User: What surface of the putative HNH nuclease YajD does this minibinder cover?

Target: MPIFIQRAQYLRGELMPIYKRCSRCGKRIQTGSRCPCQKERHREYDRYSRDNKSKKFYDSAEWQRIRENVLDMDQYIDVYMYMTEGVVIRADTVHHVIPLRDDWNKRNDPDNLMSLNHDTHSKIEQIYKTDKGKIQIELQKMLNEYRELVRQGAV

Starting binder: QLTEEEEVRELAREVIEALRKYLRENGRDRPTLIRARAVKRIFVHQFKGYPEIARAFEREAEELIAQ

Co-folded model of the target and the binder:
Amino acid sequence: MPIFIQRAQYLRGELMPIYKRCSRCGKRIQTGSRCPCQKERHREYDRYSRDNKSKKFYDSAEWQRIRENVLDMDQYIDVYMYMTEGVVIRADTVHHVIPLRDDWNKRNDPDNLMSLNHDTHSKIEQIYKTDKGKIQIELQKMLNEYRELVRQGAV
Amino acid sequence: QLTEEEEVRELAREVIEALRKYLRENGRDRPTLIRARAVKRIFVHQFKGYPEIARAFEREAEELIAQ
Repeated sequence: MPIFIQRAQYLRGELMPIYKRCSRCGKRIQTGSRCPCQKERHREYDRYSRDNKSKKFYDSAEWQRIRENVLDMDQYIDVYMYMTEGVVIRADTVHHVIPLRDDWNKRNDPDNLMSLNHDTHSKIEQIYKTDKGKIQIELQKMLNEYRELVRQGAV
Repeated sequence: QLTEEEEVRELAREVIEALRKYLRENGRDRPTLIRARAVKRIFVHQFKGYPEIARAFEREAEELIAQ
């Protein structure tokens, strides 16, 4: 029985251009890296309080340990791009499928944490703005399926 | 026109060359080696219909990763 074999898409993310220009300041930055010009601009006191709680969480030693464990669990591969396009791209961020503000108790739950490249993460956050419930269900199913593939040794 | 087996053999060779290039260009830190091993497993699984090709591919990929 024939096997479907995807050509030329292996390691695509790691073979893409090393640099890109930041759309905000124009500075050359390494693909997969965050531009320094993205430092926060605190504009509202209500957002300041909410941002401060999130900042403390993301700076915590507990989060850094969980983040590294999740990246390792997912093989440092962008789960979304692998499952949708069959492309192996470096993961450099961990996405909360259910956001912190919607369920704080799931902030460190690996079943709520999905490894992505930062470009993929940005695209998904745009979808969250218009179709949050559907995208969350799809991502959770995709994550569960990916981790089963890893457990089976297929990835 | 190639047979399916000949196409799989050519693909296996292409993936080995891509892994070699990838490791040369990206180095050998732990995350890079983890991804390379994942790519190896992905293609060993895809080549399972042609066991001799799969075994040869796995052996070569392991040698590249172990360097």

Model: Mostly loops. Binder helix 2 lies across target Q75 to I77, V88, R90 and the terminal V155, while helix 1 meets the target's N-terminal stretch. Structures and effects on binding are all computed, not measured, reflecting how a structure predictor judges the interface.

User: What do the binder mutations E14→D and P31→V do?

Model: Binder E14 forms a salt bridge with target R7, and P31 rests against target Y76. Computed binding goes down sharply, with no reliable pose. Shorter aspartate may miss the arginine, or valine may disturb the start of helix 2.

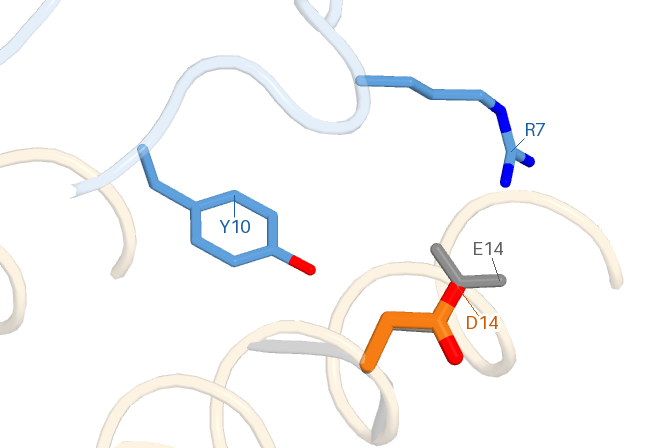
E14→D overlaid on the earlier pose near target R7 and Y10, with the old side chain gray, the new orange and target residues blue. Throughout, dashed lines are the polar contacts of just the one model drawn; some don't hold up in repeat predictions, and the text doesn't count them.

User: What about E4→V, K21→F and R35→K?

Model: E4 has no stable contact, and K21 grazes target L15. R35 pairs with target E14, hydrogen-bonds to the Y76 backbone and touches I77 and R90. Computed binding goes far down. Placement is uncertain, but lysine may lack arginine's broad contact surface.

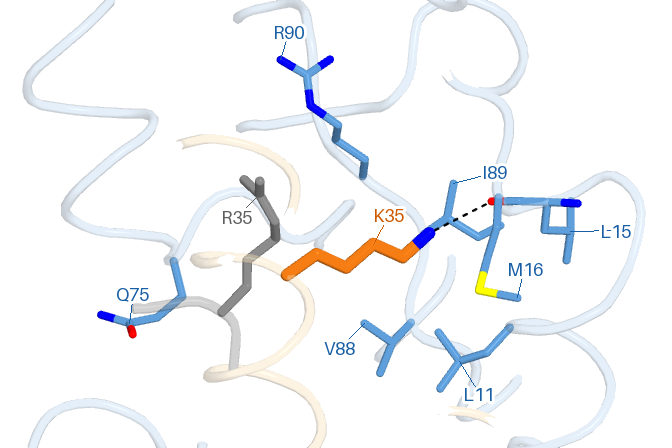
R35→K near target V88, I89 and R90.

User: And A18→V with I42→M?

Model: A18 touches target Y10, while I42 nestles against target Y82 and V155. Computed binding drops steeply. No dependable pose emerges; either replacement might fit its nonpolar patch poorly.

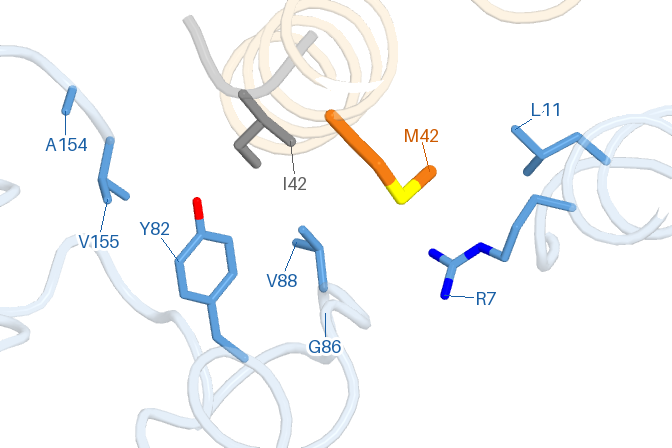
I42→M among target Y82, V88 and V155.

User: L11→K and I42→L?

Model: Binder L11 leans on target R7, and I42 on target Y82 and V155. Down goes computed binding, by a lot. The contacts are unresolved, though lysine could repel that arginine.

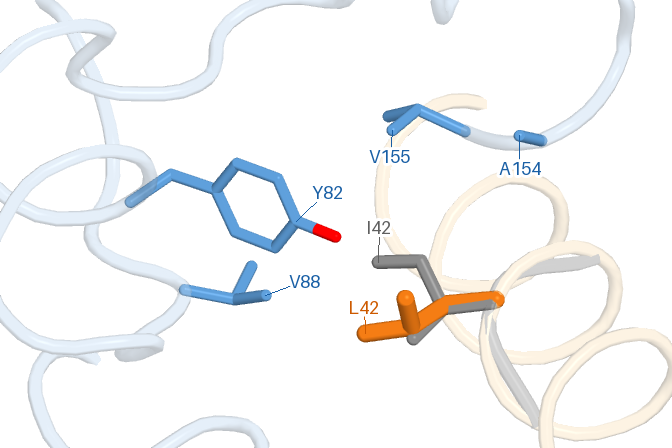
I42→L overlaid near target Y82 and V155.

User: How about E7→D, A18→M and R35→E?

Model: E7 has no regular partner, A18 meets target Y10, and R35 bridges to target E14. Computed binding falls heavily, leaving no trustworthy pose. Placing glutamate near another glutamate plausibly contributes.

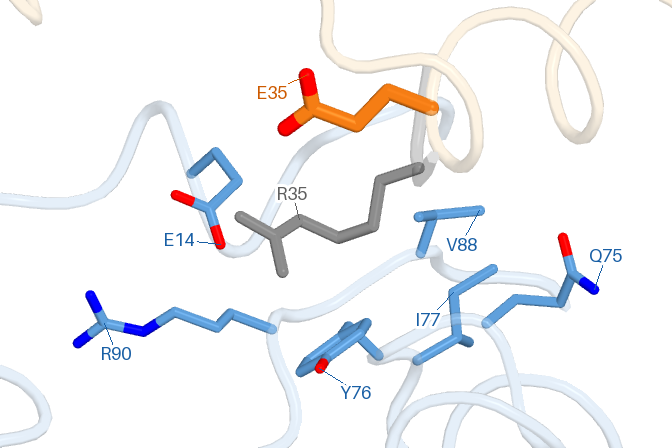
R35→E overlaid near target E14, Y76 and R90.

User: N26→H, R35→Q and I42→L?

Model: N26 brushes target E14, R35's salt-bridge partner, and I42 contacts target Y82 and V155. This variant sends computed binding far down. Its position is unclear; glutamine may fill too little of the space between the target loops.

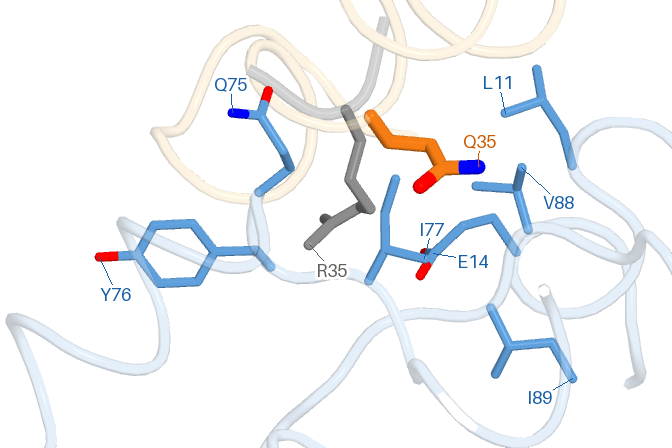
R35→Q overlaid near target E14, Y76 and I77.

User: What happens with E14→V and N26→Y?

Model: Binder E14 pairs with target R7, and N26 skims target E14. Computed binding goes down markedly. V14 finds no partner, Y26 only grazes target R90, and the binder shifts, losing R35's bond to the target backbone. That rearrangement may explain the decline.

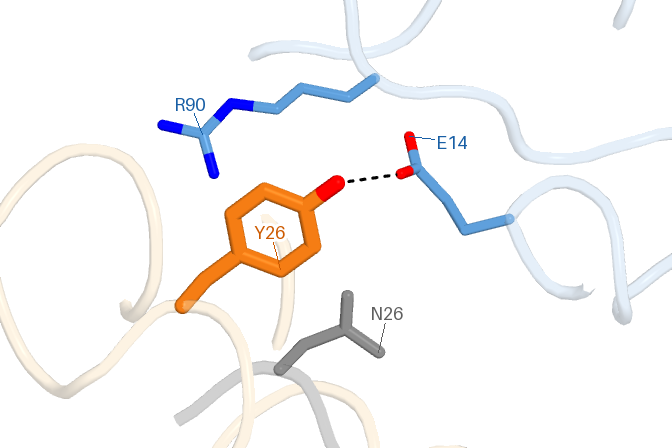
N26→Y near target E14 and R90.

User: V8→Y, E14→F and Q46→I?

Model: V8 makes no lasting contact, binder E14 pairs with target R7, and Q46 skims target I3 through Q6. Computed binding plunges. Without a credible pose, contacts cannot say why.

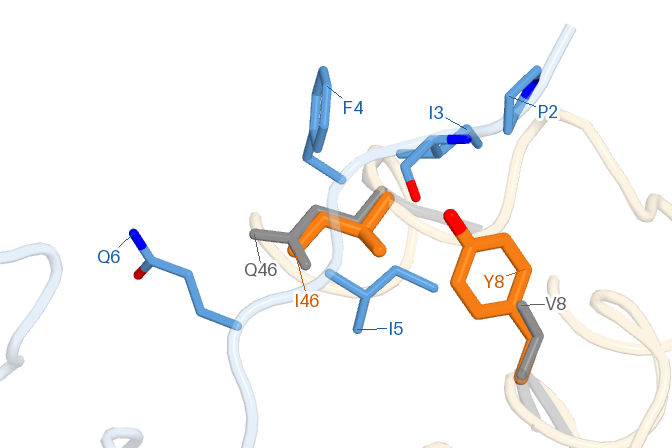
Q46→I and V8→Y overlaid near target P2 through Q6.

User: A38→Y and F47→W?

Model: A38 sits against target V155, while F47 has no consistent partner. There is a large drop in computed binding. The pose is unsettled, but tyrosine probably needs more room than alanine's site offers.

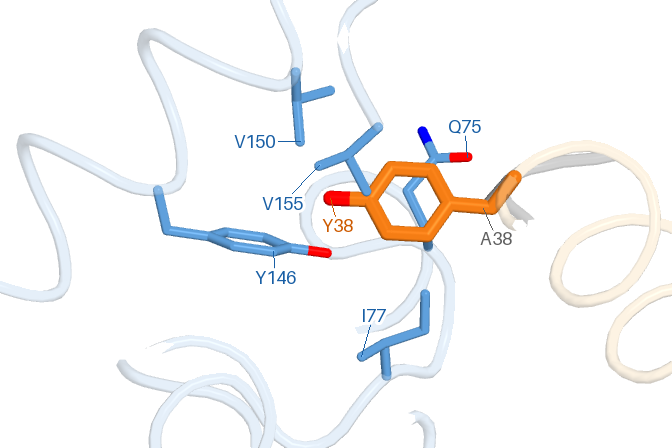
A38→Y overlaid near target Q75, I77 and V155.

User: R35→Y and R37→Q?

Model: R35 engages target E14, Y76, I77 and R90; R37 holds nothing steadily. Computed binding goes up, making this the best design so far, and both mutations carry forward.

Y35 lies against target Y76, I77 and V88 through R90, hydrogen-bonding to the V88 and R90 backbone. The binder shifts: its Y22 and T32 gain hydrogen bonds to target R90, while its E14 loses target R7. Q37 stays unengaged, so tyrosine's ring and hydroxyl are the likelier cause, though neither mutation is tested alone.

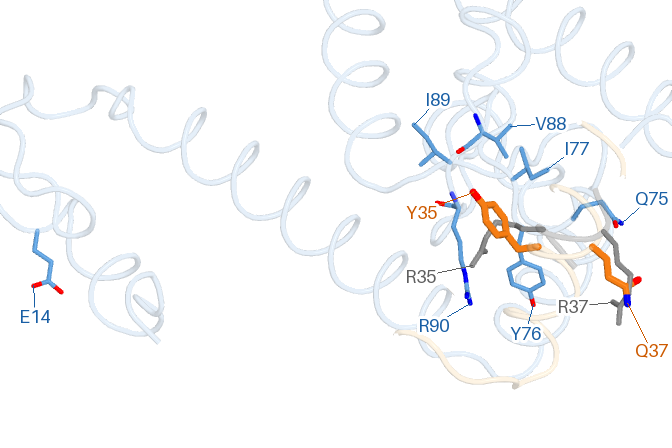
R35→Y and R37→Q with target Y76, I77, V88 and R90.

User: What of R30→Y, I34→L and A38→K?

Model: R30 forms a salt bridge with target D72, I34 touches target Q75 and Y76, and A38 meets target Q75 and V155. Computed binding goes down steeply. With placement uncertain, the removed charge pair and crowding by lysine are both suspects.

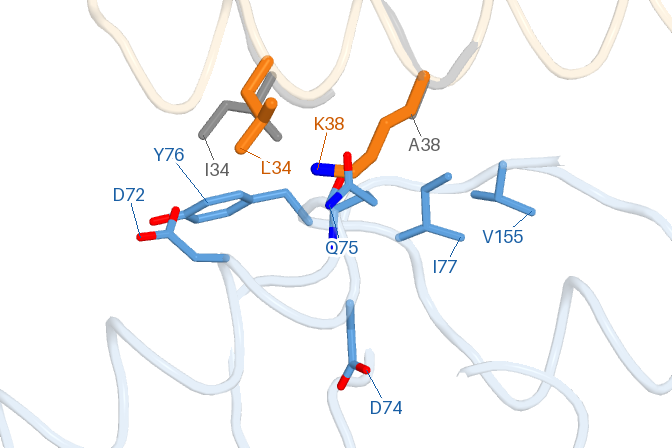
A38→K and I34→L overlaid near target Q75, Y76 and V155.

User: Y22→F, R30→Y and Y35→F?

Model: Y22 hydrogen-bonds to target R90, R30 pairs with target D72, and Y35 bonds to the target backbone. Computed binding sinks a long way. No reliable pose remains, perhaps because all three lose the groups making those polar links.

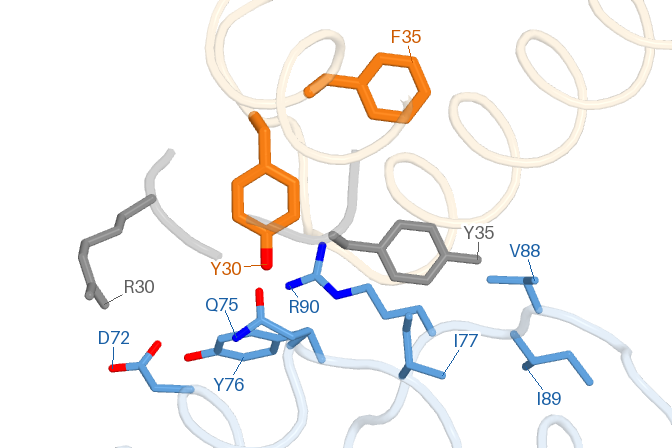
Y35→F and R30→Y overlaid near target D72, V88 and R90.

User: N26→H, T32→N and Y35→K?

Model: N26 grazes target R90, T32 hydrogen-bonds to it, and Y35 spans the loops bearing target Y76 and R90. The mutations take computed binding far down. The new contacts are unknown, but flexible lysine probably cannot replace the ring's packing.

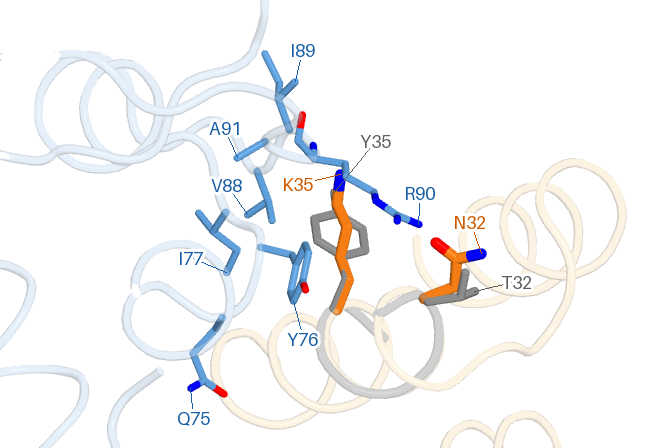
Y35→K and T32→N overlaid near target Y76, V88 and R90.

User: And A38→L with R41→M?

Model: A38 touches target Q75 and V155, and R41 hydrogen-bonds to both. Computed binding falls sharply, without a clear pose. Leucine may crowd the site, and methionine cannot donate those hydrogen bonds.

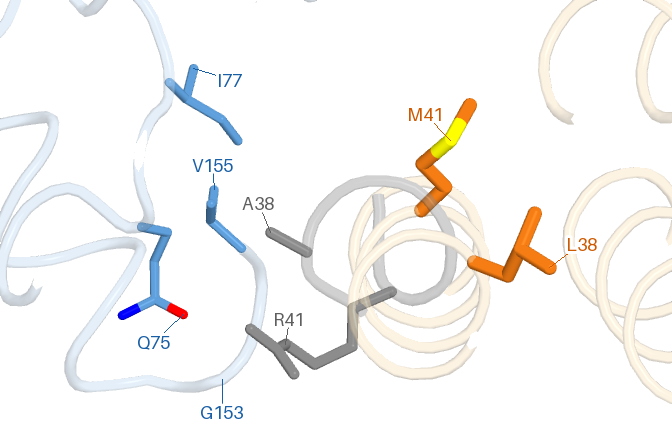
R41→M and A38→L overlaid near target Q75 and V155.

User: I34→V, V39→T and G49→D?

Model: I34 rests on target Q75 and Y76, V39 brushes target V88, and G49, in a loop, has no stable contact. Computed binding goes up, so all three join the best design so far.

V34 keeps the same partners, T39 grazes target I3 and V88, and D49 stays free. Binder I42 trades target V88 for I5, and H45 reaches target A154, while T32's bond and Y22's packing with target R90 disappear. Helix 2 may seat better, but the contacts single out no mutation.

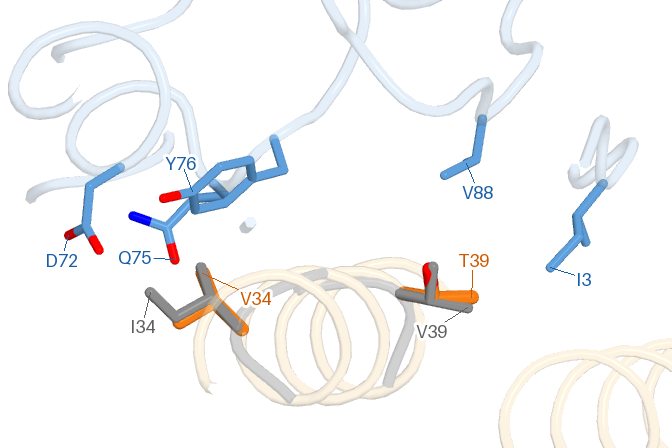
I34→V and V39→T near target I3, Q75, Y76 and V88, with the old binder overlaid on the new pose.

User: How do E7→Q, Y22→D and A38→N fare?

Model: E7 skims target R7, Y22 bonds to target R90, and A38 meets target Q75 and V155. Computed binding goes down greatly. D22 gains a salt bridge to target R90 and N38 a bond to the target Q75 backbone, but the binder shifts, losing R41's packing against target V155 and I42's against I5. The added polar links apparently cannot compensate.

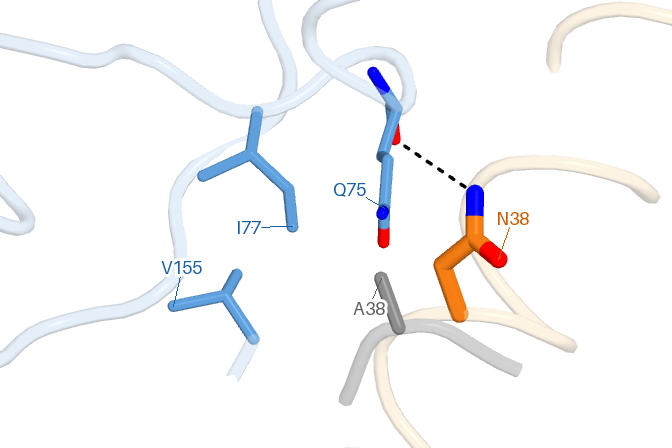
A38→N beside target Q75, I77 and V155.

User: A38→T, R41→S and I42→D?

Model: All three original residues touch target V155, with A38 and R41 also meeting target Q75, and I42 reaching target I5 and Y82. Computed binding tumbles. No pose is convincing; burying aspartate among nonpolar groups is probably costly.

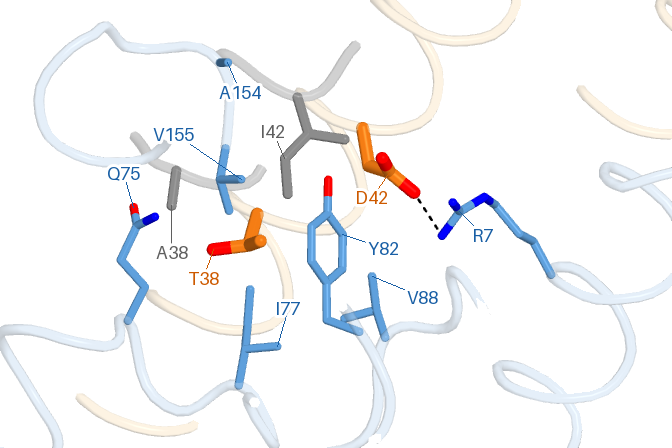
I42→D and A38→T near target Q75, Y82 and V155.

User: E7→D, L11→F and Y22→F?

Model: E7 grazes target R7, binder L11 touches target I5, and Y22 hydrogen-bonds to target R90. Computed binding goes down. D7 is unengaged, F11 meets target R7, and F22 lies against R90. Helix 2 gains packing with target V88 but loses I5 and A154. That exchange or the missing hydroxyl may be responsible.

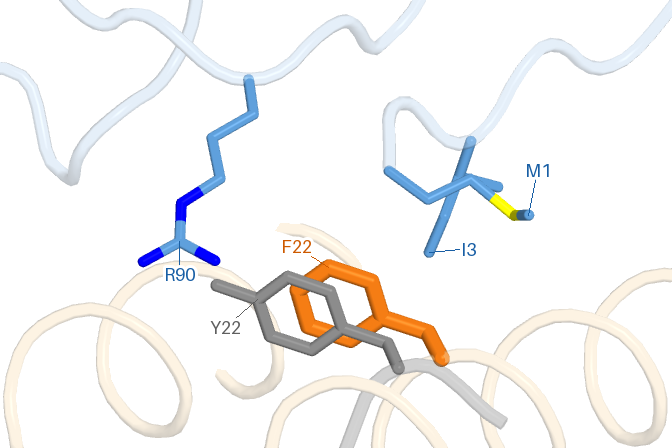
Y22→F near target M1, I3 and R90.

User: Which design is best overall?

Model: The one carrying I34→V, R35→Y, R37→Q, V39→T and G49→D. Its computed binding is far above the start's, and its interface is confidently predicted.

Final design: QLTEEEEVRELAREVIEALRKYLRENGRDRPTLVYAQATKRIFVHQFKDYPEIARAFEREAEELIAQ

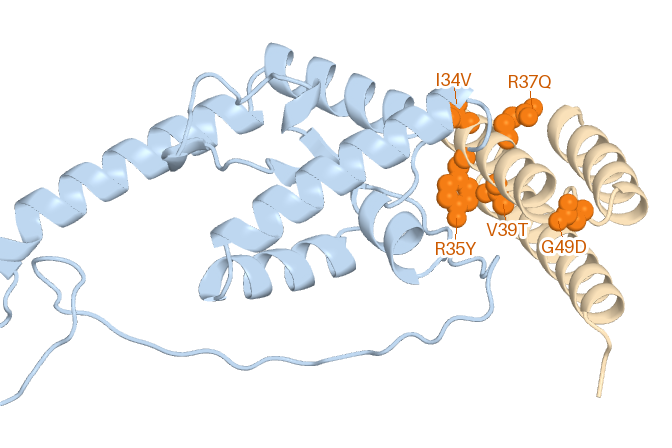
The final complex, with the target pale blue, the binder pale orange and the mutated side chains as orange spheres.

User: So what does this target want from a binder?

Model: The predictions favor tyrosine at binder position 35, packed between the loops bearing target Y76 and R90 and, in the final design, hydrogen-bonded to the backbone of target M1 and V88. Around it they favor compact nonpolar side chains: P31 and V34 against target Y76, a small A38 against target Q75 and V155, and I42 against target I5, Y82 and V155. On helix 1, binder L11, V15 and A18 cover target I5 and I3.

The favored polar links join Y22 to target R90, R30 to target D72, and R41 to target Q75 and V155. The predictions argue against removing those links, enlarging position 38, or putting charge at 42, although each warning rests on variants carrying several mutations at once.